# Changes to an antibody Fv directed at RNA polymerase subunit alpha

The target was DNA-directed RNA polymerase subunit alpha from Caballeronia.

Target sequence (possibly a single domain): MSEEQEPRPRPTRAALHLPRRICNALDRDGLRTIDQLLQVDREHLRTLPGLGPGSVTEIEVALALYGLALKDGGPNE

Starting Fv, numbered sequentially along each chain: VH: QVQLVQSGAEVKKPGASVKVSCKASGYDFSKYFMHWVRQAPGQRPEWMGWIAPDGSYIKYSQKFQDRVNLTRDTSASTVFMELINLRFEDTAIYYCIRQSEREPWGQGTLVTVSS VL: EIVLTQSPLSLPVTLGQPASISCRSSQDLPKIFGFILLNWFQQRPGQSPRRLIYKLSDRDSGVPDRFSGSGSGTDFTLRISRVEAEDIGVYYCMQTGQQPFTFGQGTRLEIK

The two are predicted to dock like this:
Amino acid sequence: MSEEQEPRPRPTRAALHLPRRICNALDRDGLRTIDQLLQVDREHLRTLPGLGPGSVTEIEVALALYGLALKDGGPNE
Amino acid sequence: QVQLVQSGAEVKKPGASVKVSCKASGYDFSKYFMHWVRQAPGQRPEWMGWIAPDGSYIKYSQKFQDRVNLTRDTSASTVFMELINLRFEDTAIYYCIRQSEREPWGQGTLVTVSS
Amino acid sequence: EIVLTQSPLSLPVTLGQPASISCRSSQDLPKIFGFILLNWFQQRPGQSPRRLIYKLSDRDSGVPDRFSGSGSGTDFTLRISRVEAEDIGVYYCMQTGQQPFTFGQGTRLEIK
């Protein structure tokens, strides 16, 4: 419904220049926008099928190019 | 709780080098990128670069690329910023910053370059 | 690189009154994921900068709602709806849409 009544956010992979395999894994988990991606921590990403430790690092590097970061782990971090 | 504690002030001569340390505590050091920013007296802050959690990827501002070296020692929970061939205009407070949602800053390290 | 120019450089204000600080970029800031990545920082004397606003208009945790950010193209504004004594300090805009990340030259907020 919202897709036809308001612009959908662009997929996160387009602006981050991430490999298609990483974009597909994020899409399967519903992380299609940067705002959605910024709401998860790295431990969550490490649980996703198709994302190994190197892939999570690629995501973090791509965010860091724009001064962005995944959500901090736990309330004490 | 999260803390970034930097090494003390330095006085250096032109042409020398300085290595500033930033010791982290209160979080998992291996999970976060670290930025460095400097601020000369009365000047705008300048971004210098960042280093990945495992040291495998480093990005430098083009202005500093030939003179700055970022390293980290995970066993000591410490990052280092080295600036070589110091000039008078390198006199500044140098800050380490954890790249994260909460973005804590170190207390700053004054480096004074004087003859 | 993108140059950010702030005005005014010094802003005397009366407590309880609004204040606005302008930041102009040398070129349109790129929209990254549909967002303009412009941040605002506050620096108290003798302290490290503290981020107040990121992604143009999002307040950081613990930042009072009297602070707001807005803008488009090359023109951006930090607004304080009612200035309090604790708001005194120097304010910087910063962009992270294009490397190198760059800051404005600062605006000193002072009580009249």

All structures and binding outcomes described here were computed rather than measured.

## The target's C-terminal tail and Tyr66 patch

Round 1 tested heavy Y32F, at a tyrosine that lay against target Glu77 and hydrogen-bonded to it. The change was predicted to be tolerated, without gain, and was not kept. Phenylalanine retained the packing but not the bond, and heavy Trp50 lost contact with target Ala64. The hydroxyl apparently contributed little.

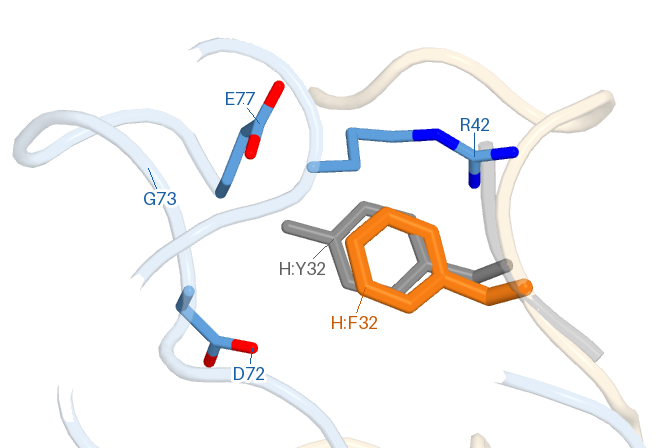
Heavy Y32F near target Arg42, Asp72 and Glu77, with the old side chain gray, the new one orange and target residues blue. Here and below, any dashes link polar atoms that lie close in one sampled model; the text goes by what most predictions agree on, which may be fewer bonds.

Round 2 combined heavy G26V with light F33E/T96K. Heavy Gly26 had grazed target Asn76, light Phe33 had rested on target Ala15, Leu16, Ile34, Tyr66 and Leu68, and light Thr96 had touched target Gly67 and bonded to the Tyr66 backbone. The variant was inferior by the score and was dropped. It could not be placed reliably on the target. Putting glutamate into a hydrophobic patch was a plausible cost, although no change was isolated.

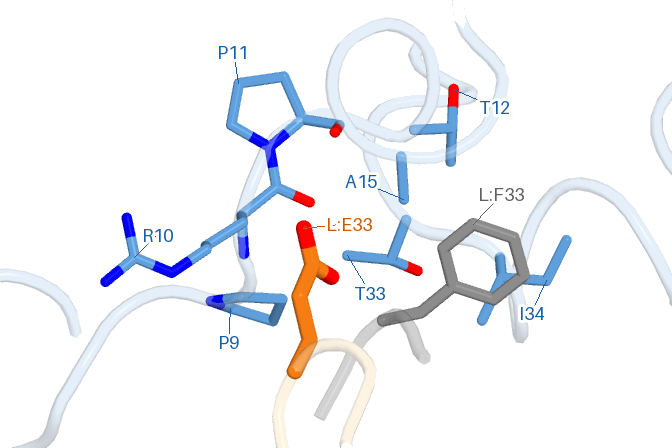
Light F33E, overlaid on the parent's pose, near target Thr12, Ala15 and Ile34.

In round 3, light L37S replaced a CDR-L1 leucine that contacted target Tyr66. It was predicted to impair binding and was set aside. No dependable pose emerged, but a small polar serine probably could not cover the aromatic ring as leucine had.

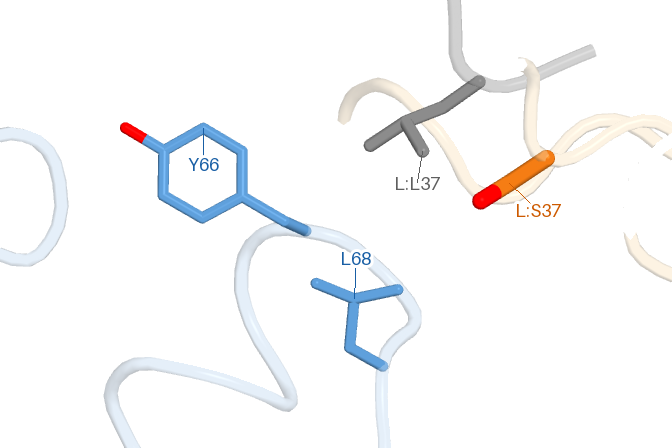
Light L37S beside target Tyr66 and Leu68.

Round 4 made heavy D28S in CDR-H1, where the aspartate only brushed target Glu77. The variant was level with the parent sequence by the score and was not adopted. Its new hydrogen bond to target Asn76 joined backbone to backbone, suggesting that the side chain mattered little.

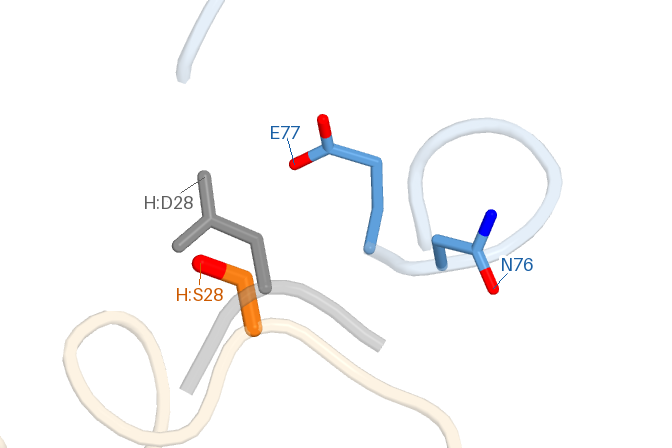
Heavy D28S beside target Asn76 and Glu77.

Round 5 introduced light I32L at a CDR-L1 residue resting on target Tyr66. The change was predicted to improve binding and entered the parent sequence. Leucine kept that contact, while light Phe35 now reached target Leu68. Moving the side-chain branch may have let the loop settle more closely onto the hydrophobic surface.

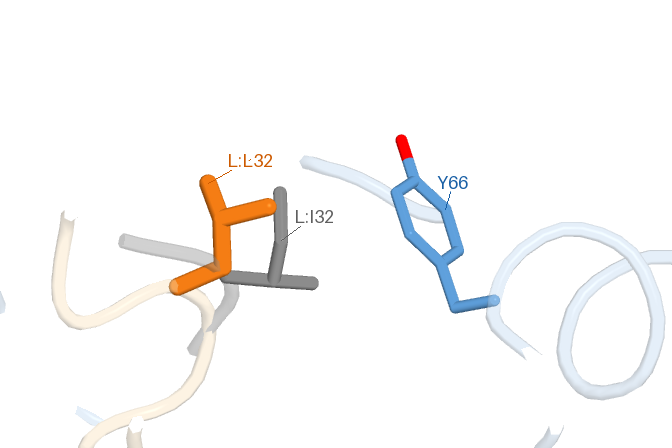
Light I32L beside target Tyr66.

Round 6 tested light T96R, at the CDR-L3 threonine that bonded to the backbone of target Tyr66 and touched Gly67. It was predicted to be severely damaging and was rejected. The complex could not be modelled with confidence; arginine was probably too long for a site so near the target's main chain.

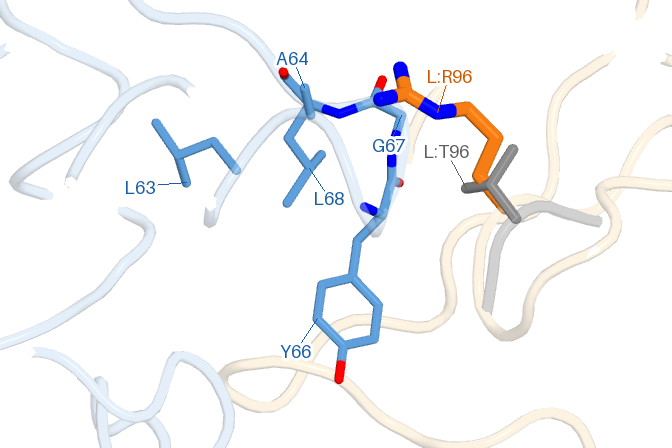
Light T96R, overlaid on the parent's pose, near target Ala64, Tyr66 and Gly67.

## The helical face and its neighbouring loops

Heavy K31N, in round 7, replaced a CDR-H1 lysine that lay against target Arg42 and formed salt bridges with Glu43 and Glu77. Predicted to boost binding, it was carried forward. Asparagine stayed against target Arg42, bonded to it through its own backbone and also hydrogen-bonded to Arg46. Removing a positive charge beside these arginines may have outweighed the lost salt bridges.

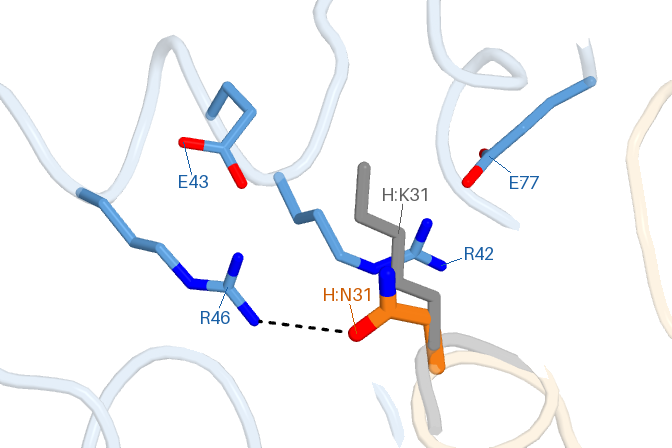
Heavy K31N among target Arg42, Glu43, Arg46 and Glu77.

Round 8 joined heavy Y57W to light F33Y/T96S. Heavy Tyr57 had touched target Val61, light Phe33 the patch around target Leu16 and Ile34, and light Thr96 target Tyr66 and Gly67. The combination was far inferior by the score and was discarded. With no trustworthy pose, the cause remained open: added bulk, a buried hydroxyl or the loss of threonine's methyl group could each have contributed.

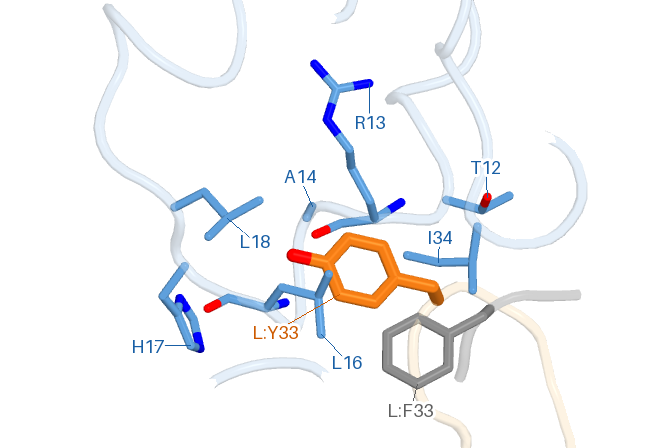
Light F33Y, overlaid on the parent's pose, near target Thr12, Leu16 and Ile34.

Round 9 tested heavy Q99H in CDR-H3, where glutamine touched target Gly67 and bonded to its backbone. The change was predicted to diminish binding greatly and was not kept. Histidine contacted target Ala64 and Gly67 and bonded to the Leu68 backbone, and some packing was gained elsewhere. However, heavy Tyr27 and Tyr32 lost their hold on target Glu77, so the local fit may have come at the expense of the tail.

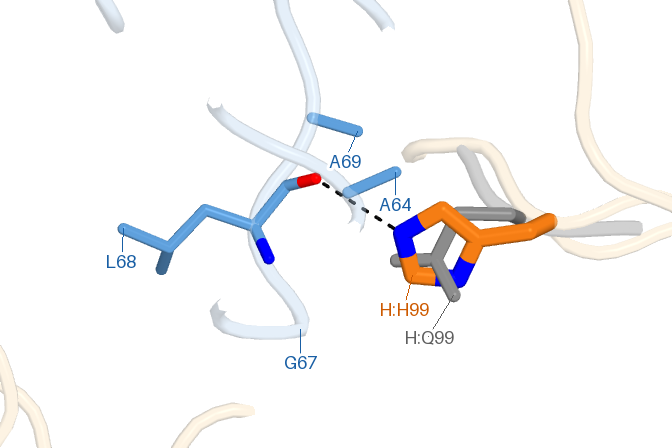
Heavy Q99H beside target Ala64, Gly67, Leu68 and Ala69.

In round 10, heavy P53H altered a CDR-H2 proline with no consistent target contact. The variant was superior by the score and became the parent sequence. Histidine lay against target Thr57 and hydrogen-bonded to Glu60, probably helping by extending the interface along that helix.

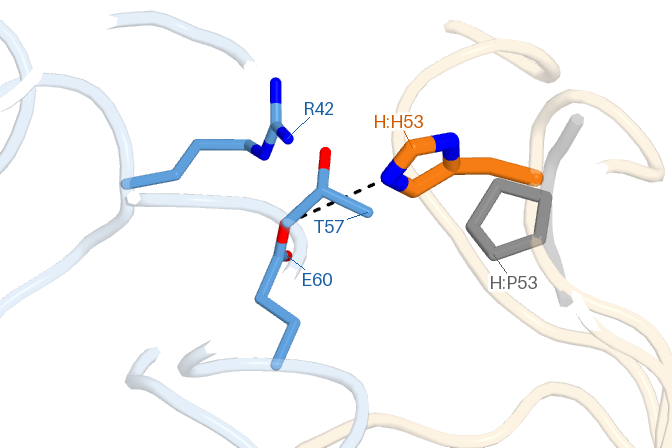
Heavy P53H near target Arg42, Thr57 and Glu60.

## The Asp72 loop and the flanking helices

Round 11 made heavy S100R, at a CDR-H3 serine that scarcely reached target Ala69 and Asp72. It was predicted to impair binding severely and was dropped. Arginine formed a salt bridge with target Glu77, but the pose shifted: heavy Tyr27 and Asp28 lost target Glu77, and heavy Asn31 lost its packing against target Arg42. Accommodating the large side chain apparently displaced CDR-H1.

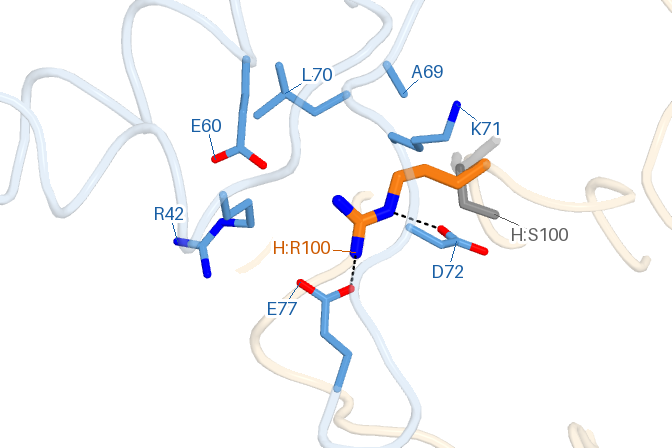
Heavy S100R near target Arg42, Ala69, Asp72 and Glu77.

Round 12 reversed a charge with heavy E101R. The glutamate had formed a salt bridge with target Lys71 and backbone-mediated bonds with Asp72, whose like charge lay close by. The variant was inferior by the score, and the parent sequence stood. Arginine bonded to the backbones of target Leu38 and Ala69, and heavy Tyr32 gained a bond to target Arg42. These gains may not have repaid the loss of the salt bridge, of heavy Arg98's bond to target Glu77 and of heavy Gln99's packing against target Gly67.

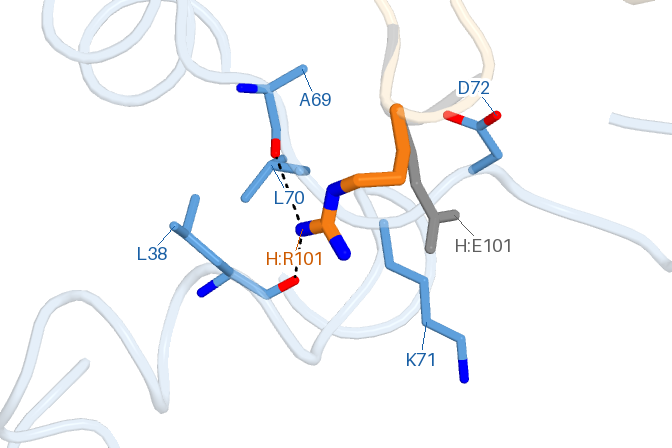
Heavy E101R among target Leu38, Ala69, Lys71 and Asp72.

Round 13 combined heavy N31E/Y57K with light Q99N. Heavy Asn31 had contacted target Arg42, heavy Tyr57 had covered target Thr57 and Val61, and light Gln99 had bonded to the backbone of target Leu65. The set was predicted to be highly damaging and was rejected. No reliable pose was obtained. Glutamate might have suited the nearby arginines, but lost aromatic packing or a shortened amide could have overwhelmed any benefit.

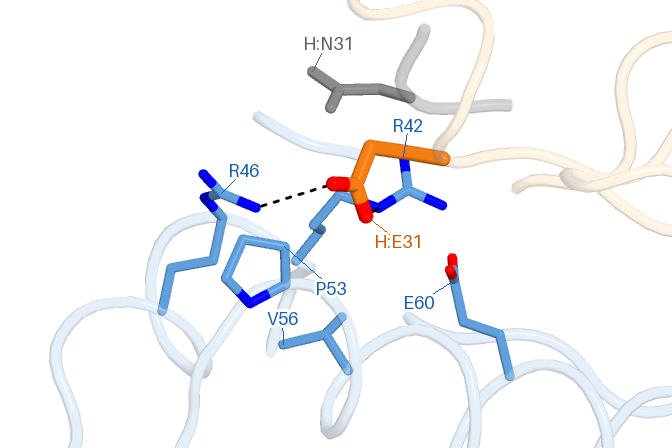
Heavy N31E near target Arg42, Arg46 and Glu60.

Light F35Y, in round 14, added a hydroxyl to a CDR-L1 ring lying against target Ile34, Asp35 and Leu68. It was predicted to diminish binding and was not retained. Tyrosine hydrogen-bonded to target Asp35, but both it and light Leu37 lost contact with target Leu68. That hydrophobic packing seemed to be worth more than the new bond.

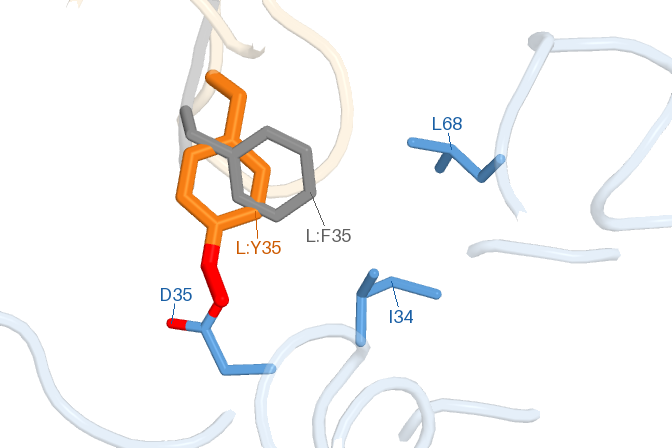
Light F35Y beside target Ile34, Asp35 and Leu68.

Round 15 tested heavy H53E with light K55H/F101R. Heavy His53 had engaged target Thr57 and Glu60, light Lys55 had formed a salt bridge with target Asp35, and light Phe101 had covered target Leu65, Tyr66 and Gly67. By the score, the variant was inferior, and it was discarded. Heavy Glu53 bonded to target Thr57 but sat near the like charge of Glu60. Light His55 traded the salt bridge for contact with target Leu68, and light Arg101 traded its packing for a bond to the backbone of target Ala64. Any of these exchanges could have been responsible.

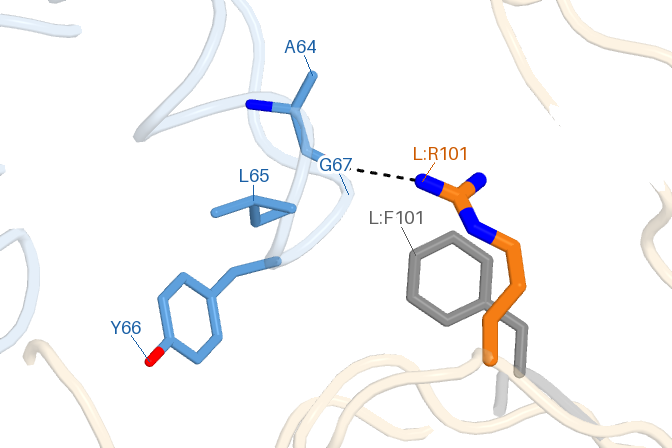
Light F101R beside target Ala64, Leu65, Tyr66 and Gly67.

## The target segment from Leu65 to Glu77

Round 16 joined heavy E101G/R102N to light Q99F. Heavy Glu101 had paired with target Lys71, heavy Arg102 had paired with target Asp72 and contacted Glu77, and light Gln99 had bonded to the backbone of target Leu65. The changes were predicted to impair binding greatly and were dropped. No convincing pose was found. Removing these salt bridges and loosening CDR-H3 with glycine were possible causes, inseparable from the light-chain change.

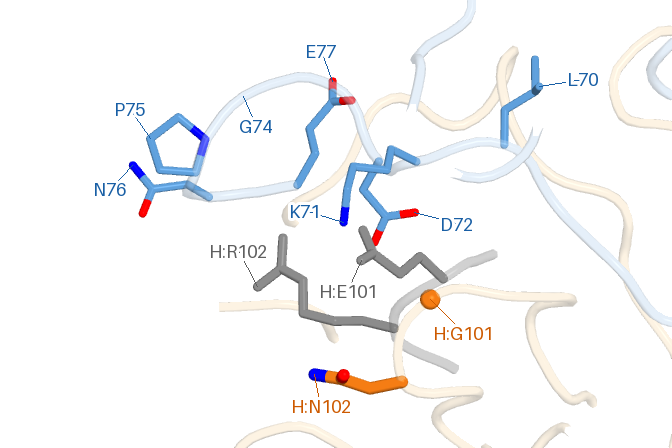
Heavy E101G/R102N, overlaid on the parent's pose, near target Lys71, Asp72 and Glu77.

In round 17, heavy D28T replaced an aspartate whose backbone now bonded to target Glu77. It was predicted to be tolerated, with no advantage, and the parent sequence was unchanged. Threonine hydrogen-bonded to target Glu77, while heavy Arg102 lost its salt bridge to target Asp72 and its bond to Glu77. As with serine, the choice among small polar side chains seemed unimportant here.

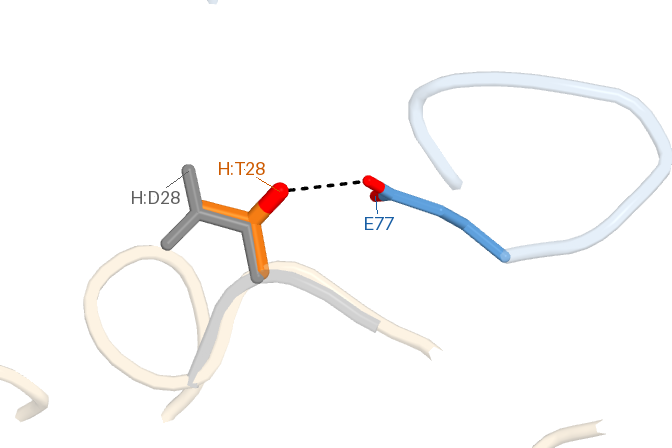
Heavy D28T beside target Glu77.

Round 18 combined heavy Q99H/E101R with light L29Q. Heavy Gln99 had bonded to the backbones of target Gly67 and Leu68, heavy Glu101 had engaged target Lys71 and Asp72, and light Leu29 had made no lasting contact. The combination was predicted to be advantageous and was adopted. Heavy His99 lay along target Ala64, Gly67, Leu68 and Ala69 and bonded to the Leu68 backbone. Heavy Arg101 bonded to the backbones of target Leu38 and Ala69 while keeping contact with Lys71 and Asp72. Light Lys55 gained packing against target Leu68, and light Gln29 still had no steady contact.

Each heavy-chain change had been inferior by the score alone, so the two may have supported a loop conformation that neither could hold separately. That remained an inference, since light L29Q was never isolated and heavy His53 had been absent in round 9.

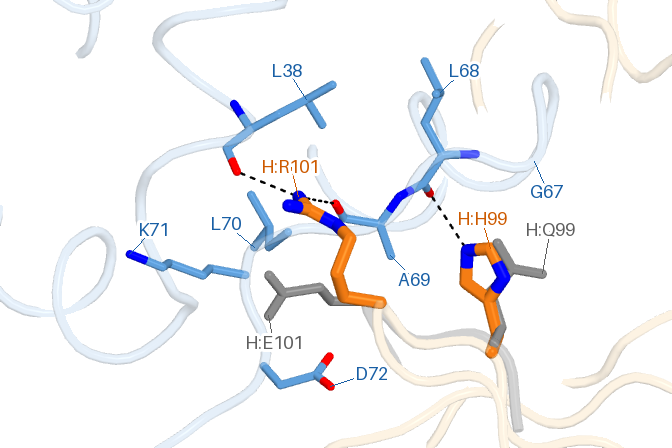
Heavy Q99H/E101R among target Leu38, Gly67, Leu68, Ala69, Lys71 and Asp72.

## The whole interface

The best design came from round 18 and carried heavy K31N/P53H/Q99H/E101R and light L29Q/I32L. It was far superior to the start by the score, and its interface was predicted with confidence.

Final sequence: VH: QVQLVQSGAEVKKPGASVKVSCKASGYDFSNYFMHWVRQAPGQRPEWMGWIAHDGSYIKYSQKFQDRVNLTRDTSASTVFMELINLRFEDTAIYYCIRHSRREPWGQGTLVTVSS VL: EIVLTQSPLSLPVTLGQPASISCRSSQDQPKLFGFILLNWFQQRPGQSPRRLIYKLSDRDSGVPDRFSGSGSGTDFTLRISRVEAEDIGVYYCMQTGQQPFTFGQGTRLEIK

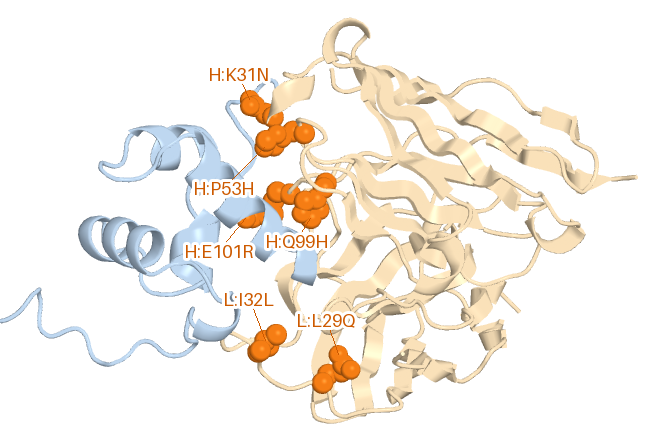
The final complex, with the target pale blue, the binder pale orange and side chains that differ from the start as orange spheres.

On the light chain, the predictions favored hydrophobic cover for target Ile34, Tyr66 and Leu68, supplied by light Leu32, Phe33, Phe35, Leu37 and Phe101. Around this patch, light Lys55 paired with target Asp35, while light Gln99 and the compact Thr96 bonded to the target backbone.

On the heavy chain, aromatic Phe33, Trp50 and Tyr57 covered the target helix from Glu60 to Leu65. The predictions favored a neutral amide at heavy position 31, beside the target's arginines, and histidine at heavy position 53, beside target Glu60. Heavy Arg98 and the backbone of heavy Arg102 held target Asp72. Heavy His99 and Arg101 were favored only when introduced together, alongside light Gln29, whereas heavy positions 28 and 32 tolerated modest substitutions.

The predictions argued against arginine at light position 96 or heavy position 100, and against added polarity at light positions 35 and 37. They generally favored new polar contacts only where the surrounding packing was preserved.